Scientist: An isoleucine sits between an arginine and a glutamate on one helix of our target, a bacterial HTH cro/C1-type domain-containing protein, making a greasy spot amid charges. The binder is an antibody Fv.

The target reads: MLNRVKLFRIEKNLSQKKLAELVGVTRQTIGLIEKGQYNPTLHLCLQICYQLDKTLDQVFWIDQSEARKVEKS

The starting design reads: VH: QITLKESGPTLVKPTQTLTLTCTFSGFSLSDVEVVVSWIRQPPGKALEWLALIFVSDKTYNNPSLKSRLTVTKDTSKNQVVLTMTNMDPVDTATYYCARGLNVVYFDYWGQGTLVTVSS VL: DIQMTQSPSSLSTSVGDRVTITCRASQGEDSYYAWYQQKPGKAPKLLIYEVSTLLSGVASRFSGSGSGTDFTFTISSLQPEDVATYFCQQSYVGTLTFGQGTKLEIK

Colleague: Every structure and binding outcome we discuss is computed, not measured. Numbering runs sequentially along each chain rather than by an antibody scheme. Binder residues are marked heavy or light, and the rest are the target's. Each mutant is compared with the parent, the best design so far.

Scientist: Light Leu55 touches Ser73, and light Val93 in CDR-L3 rests against Asn13 and Leu14. Light L55Q with V93G: good idea or bad idea for binding?

Colleague: Bad idea; predicted binding drops sharply. No reliable pose emerges. Glycine may strip packing from that target loop, but either mutation could be responsible.

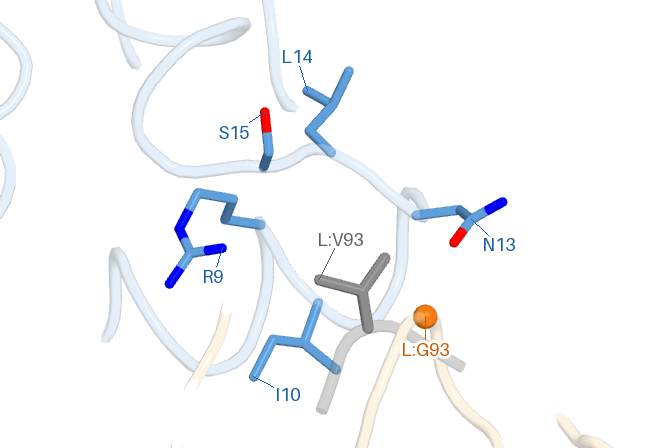
Light V93G beside target Ile10, Asn13 and Leu14, with the old side chain gray, the new residue orange and target residues blue. Each close-up shows one of several predicted models, with close polar atoms joined by dashes; a bond that most other predictions lack is treated as absent in the text.

Scientist: Heavy Glu33 in CDR-H1 lies against Arg4 and Phe8. Good or bad for binding: heavy E33F?

Colleague: Bad, by prediction. The ring touches only Arg4, the pose shifts, and light Asp30 trades its salt bridge with Arg9 for one with Arg27. Losing an acid beside Arg4 probably hurts.

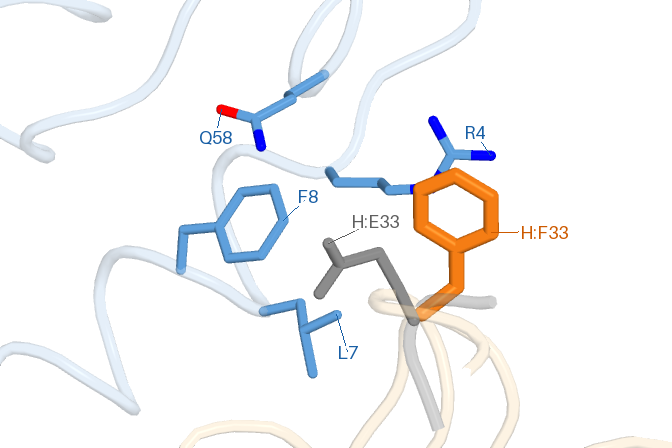
Heavy E33F with target Arg4, Leu7 and Phe8.

Scientist: Heavy Tyr60 in CDR-H2 touches Glu11 and Asn13 and hydrogen-bonds to their backbone. What comes of heavy Y60F plus E33D, which shortens the acid by Arg4?

Colleague: Improvement, and a large predicted one, so this becomes the parent. In a shifted pose, heavy Asp33 makes a salt bridge with Arg4, and heavy Phe60 meets Ile10 and Asn13. Heavy Phe54 also reaches Ile10, and heavy Val32 settles against Arg4 and Phe8. The new charge pair and hydrophobic cover seem to outweigh the lost bonds from heavy Asn102 to Arg4 and light Asp30 to Arg9, though neither mutation can take sole credit.

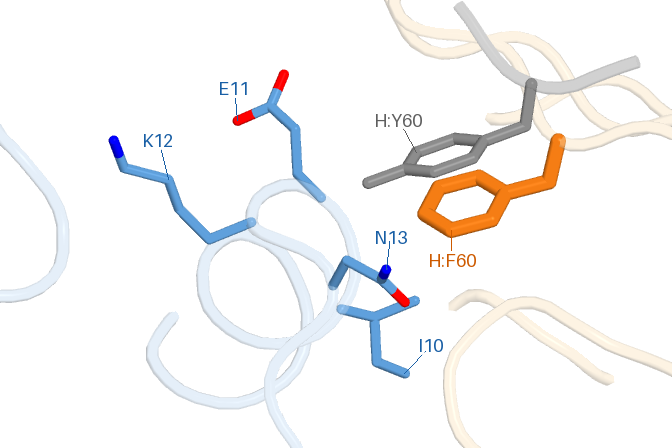
Heavy Y60F with target Ile10, Glu11 and Asn13.

Scientist: Heavy Phe54, also in CDR-H2, now covers Leu7, Ile10 and Glu11. Is binding enhanced by heavy F54R?

Colleague: No, it is predicted to be greatly diminished, with no dependable pose. A charged side chain probably makes a poor cover for leucine and isoleucine, even with Glu11 nearby.

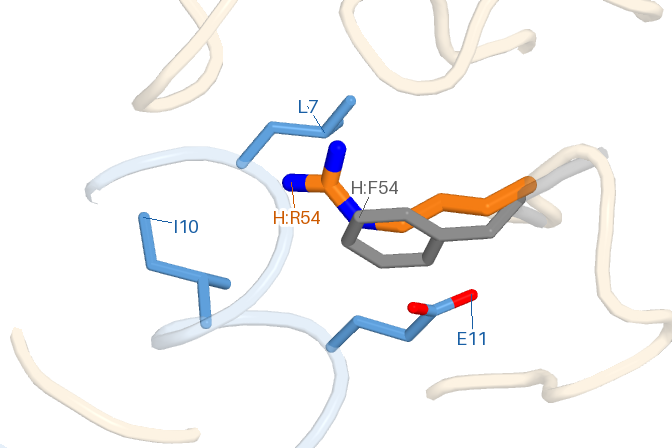
Heavy F54R laid onto the parent's pose, with target Leu7, Ile10 and Glu11.

Scientist: Heavy Ser56 hydrogen-bonds to Glu11. Light Tyr32 in CDR-L1 leans on Lys6 and hydrogen-bonds to Arg9, Gln16 and Glu34. Is heavy S56G with light Y32F deleterious?

Colleague: Yes, severely so in the prediction, and the pose is uncertain. Both mutations remove a hydroxyl facing charged residues, which may be the cost, but I can't separate them.

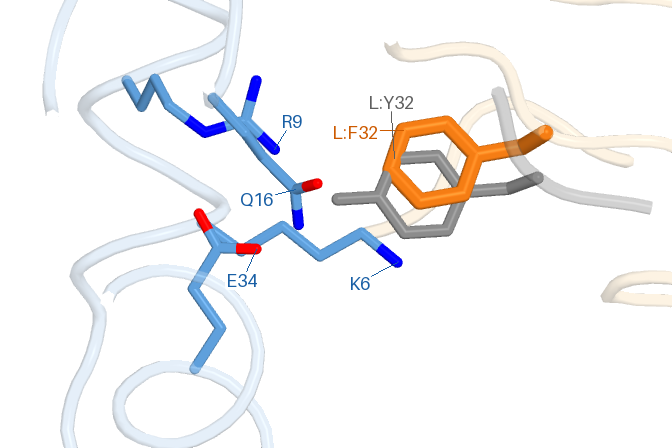
Light Y32F with target Lys6, Arg9, Gln16 and Glu34.

Scientist: Take heavy Phe54 over Leu7 and Ile10 again, and light Tyr32 by Lys6. Does heavy F54H with light Y32Q reduce affinity?

Colleague: Yes, computed affinity falls steeply, leaving no trustworthy pose. As with arginine, a more polar residue at heavy 54 may suit that patch badly, though the glutamine could contribute.

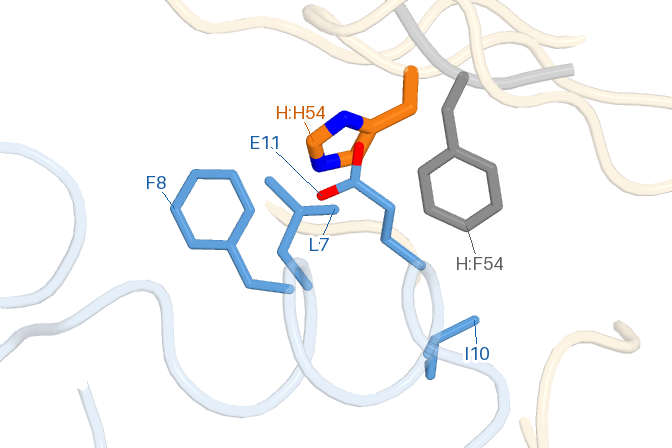
Heavy F54H with target Leu7, Phe8, Ile10 and Glu11.

Scientist: In CDR-H3, heavy Asn102 touches Lys6 and bonds to it through its own backbone, while heavy Val103 contacts Leu7 and Ile10. Heavy N102Y with V103Y: good idea or bad?

Colleague: Neither, really. Predicted binding holds about steady, and the parent stays. Heavy Tyr102 keeps the backbone hydrogen bond, which needs no particular side chain. Heavy Tyr103 touches Lys6 and Leu7 but leaves Ile10, so the rings appear merely to exchange contacts.

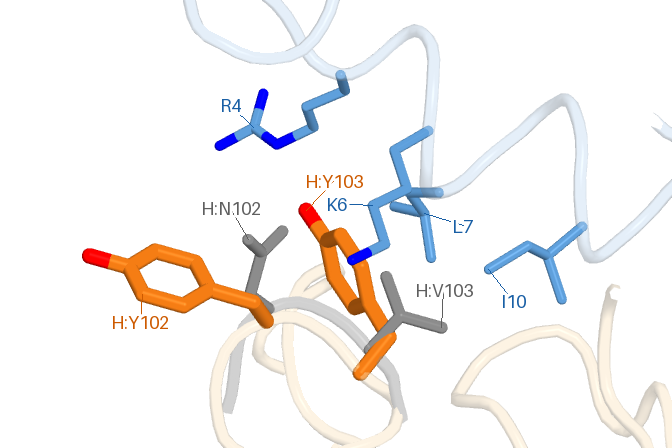
Heavy N102Y and V103Y with target Arg4, Lys6, Leu7 and Ile10.

Scientist: Light Val93 now nestles against Ile10, Asn13, Leu14 and Ser15, and heavy Asn102 still holds Lys6. Good or bad: heavy N102H with light V93G?

Colleague: Very bad, as modelled, with no clear pose. Heavy 102 has accepted a ring, and both mutants carrying light V93G fare badly, so I suspect the glycine, although neither isolates it.

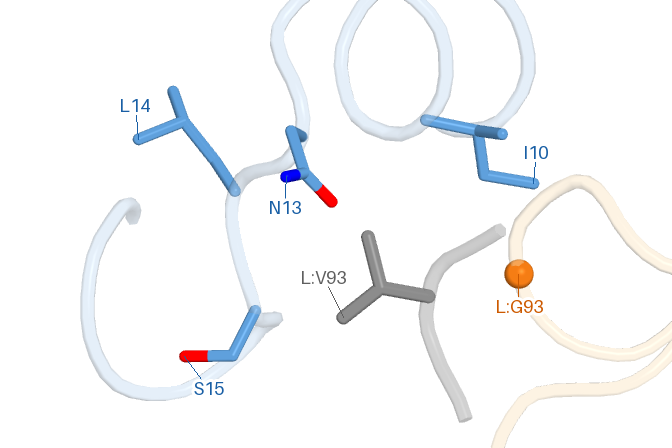
Light V93G with target Ile10, Asn13, Leu14 and Ser15.

Scientist: Light Y32E replaces the tyrosine that contacts Lys6, Arg9, Gln16 and Glu34. The consequence?

Colleague: Improvement, as predicted binding goes, and this is the new parent. Light Glu32 forms a salt bridge with Lys6. The tyrosine's hydrogen bonds go, as does light Glu29's bridge to Arg27, while light Asp30 gains contact with Lys17. Pairing the lysine's charge is apparently worth the losses.

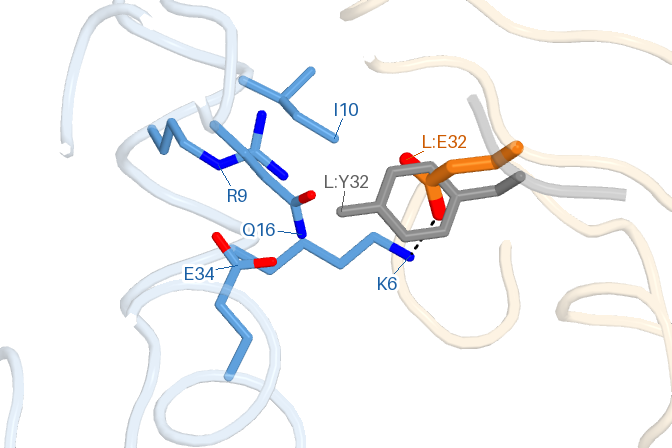
Light Y32E with target Lys6, Arg9, Gln16 and Glu34.

Scientist: Light Glu50 in CDR-L2 only grazes Lys6 and Lys35, and heavy Phe54 still spans Leu7, Ile10 and Glu11. Does heavy F54I with light E50R enhance binding?

Colleague: No, expected binding is much diminished, and no convincing pose appears. Isoleucine may lack the ring's reach, and arginine may repel the lysines; either could explain it.

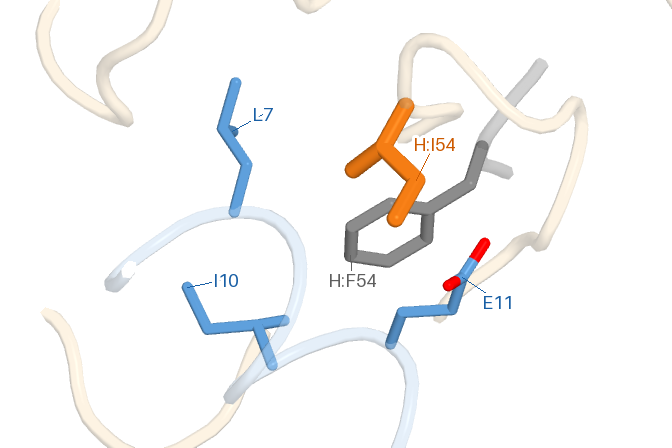
Heavy F54I with target Leu7, Ile10 and Glu11.

Scientist: Heavy F54M replaces that same ring, and light Y92F changes a CDR-L3 tyrosine that just brushes Ser15. Is the pair deleterious?

Colleague: Yes, it is predicted to be. Light Phe92 rests on Ser15. Heavy Met54 keeps Ile10 and Glu11 but misses Leu7, and heavy Val32 leaves Phe8. New hydrogen bonds from the CDR-H2 backbone to Glu11 seemingly can't repay the lost hydrophobic contact, though the light mutation may share the blame.

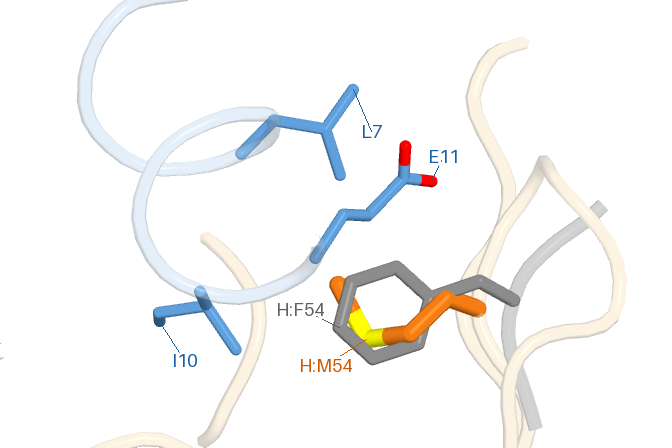
Heavy F54M with target Leu7, Ile10 and Glu11.

Scientist: Heavy Val103 sits against Lys6, Leu7 and Ile10. Does heavy V103M reduce affinity?

Colleague: Yes, it reduces computed affinity. The methionine finds no stable contact, and heavy Asn102 loses its bond to Lys6. Light Glu50 gains a bridge to Lys6, but light Glu32 ends up near the like-charged Glu34. Compact valine probably fits this helix face better than a long, flexible chain.

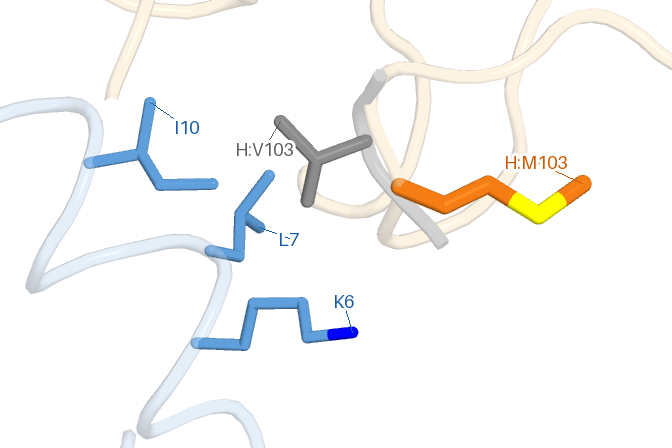
Heavy V103M with target Lys6, Leu7 and Ile10.

Scientist: Light Asp30 in CDR-L1 touches Ser15 and Lys17 and hydrogen-bonds to the backbone of Gln16 and Lys17. Light D30Y: good idea or bad?

Colleague: Neither; modelled binding hardly moves, so we keep the parent. The tyrosine gives up those contacts to lie against Arg27, light Glu29 loses its bridge to Lys17, and light Tyr92 closes on Ser15. The new packing may offset the lost polar bonds.

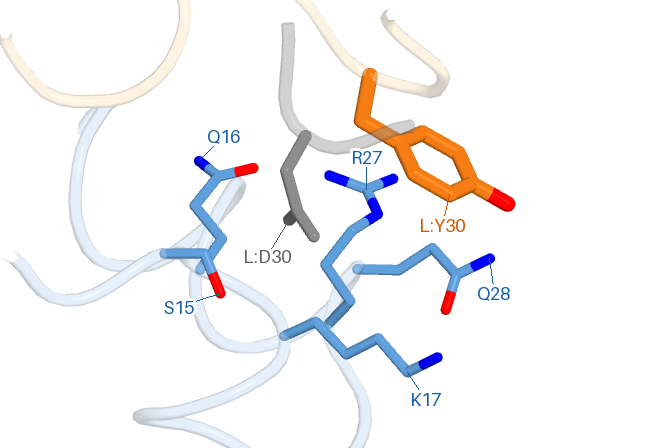
Light D30Y with target Ser15, Gln16, Lys17 and Arg27.

Scientist: Good or bad: light D30E, lengthening that acid at the backbone of Gln16 and Lys17?

Colleague: Neither good nor bad in the prediction, and the aspartate stays. Glutamate keeps the backbone bonds and touches Ser15, Gln16 and Arg27, while light Glu29 again loses its Lys17 bridge. This position looks tolerant.

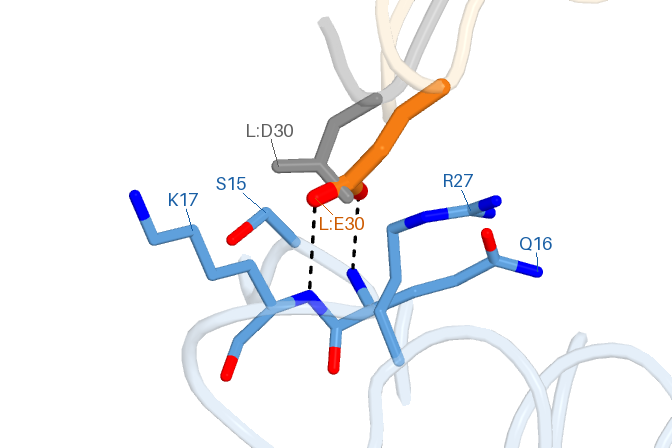
Light D30E with target Ser15, Gln16, Lys17 and Arg27.

Scientist: Heavy Val32 contacts Arg4 and Phe8, and light Val93 spans Ile10 and the loop from Asn13 to Ser15. A verdict on heavy V32M with light V93F?

Colleague: Decline, by computation. Heavy Met32 keeps the same partners. Light Phe93 holds the loop but loses Ile10, and light Asp30 stops packing against Lys17. The ring may be too bulky there, but its effect isn't isolated.

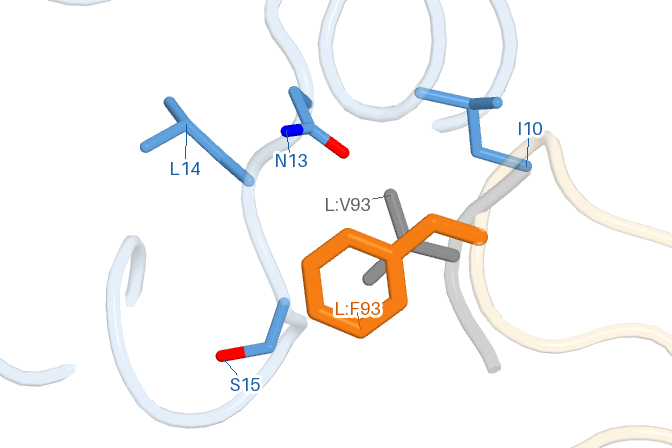
Light V93F with target Ile10, Asn13, Leu14 and Ser15.

Scientist: Heavy Phe60 rests on Ile10 and Asn13, and light Glu32 pairs with Lys6. Is binding enhanced by heavy F60Y with light E32W?

Colleague: No, predicted binding is greatly diminished. Heavy Tyr60 hydrogen-bonds to the backbone of Ile10, Glu11 and Asn13, and light Trp32 lies across Lys6, Leu7 and Ile10. The pose shifts, and neither heavy 54 nor heavy 60 packs against Ile10 any longer. That and the missing Lys6 salt bridge could both matter.

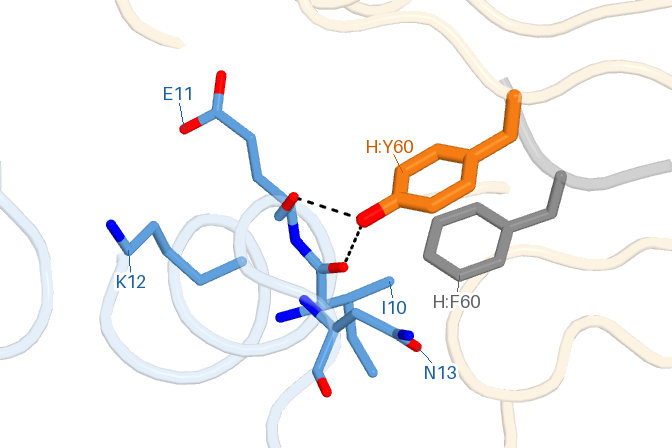
Heavy F60Y with target Ile10, Glu11 and Asn13.

Scientist: Which design comes out best overall?

Colleague: The one carrying heavy E33D, heavy Y60F and light Y32E. It is predicted to bind far better than the start, with a confidently modelled interface.

Its sequence is: VH: QITLKESGPTLVKPTQTLTLTCTFSGFSLSDVDVVVSWIRQPPGKALEWLALIFVSDKTFNNPSLKSRLTVTKDTSKNQVVLTMTNMDPVDTATYYCARGLNVVYFDYWGQGTLVTVSS VL: DIQMTQSPSSLSTSVGDRVTITCRASQGEDSEYAWYQQKPGKAPKLLIYEVSTLLSGVASRFSGSGSGTDFTFTISSLQPEDVATYFCQQSYVGTLTFGQGTKLEIK

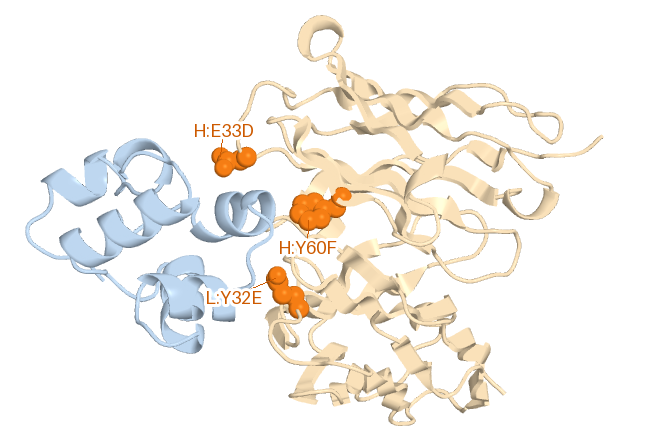
The whole final complex, target pale blue and binder pale orange, with side chains that differ from the start as orange spheres.

Scientist: So what does this target want from a binder?

Colleague: The predictions favor hydrophobic cover over Leu7 and Ile10, with acids meeting the basic residues alongside. The cover comes from phenylalanines at heavy 54 and 60 and compact valines at heavy 103 and light 93. The acids are heavy Asp33 for Arg4 and light Glu32 for Lys6. In support, heavy Val32 lies against Arg4 and Phe8, and heavy Ser56 hydrogen-bonds to Glu11. Light 30 accepts either acid or tyrosine, and paired tyrosines at heavy 102 and 103 are tolerated without gain.

The clearest things to avoid are arginine at heavy 54, phenylalanine at heavy 33 and methionine at heavy 103. With less certainty, because the mutations come in pairs, the predictions also disfavor histidine, isoleucine or methionine at heavy 54, glycine or a bulky ring at light 93, glycine at heavy 56, and a positive charge at light 50, near the target's lysines.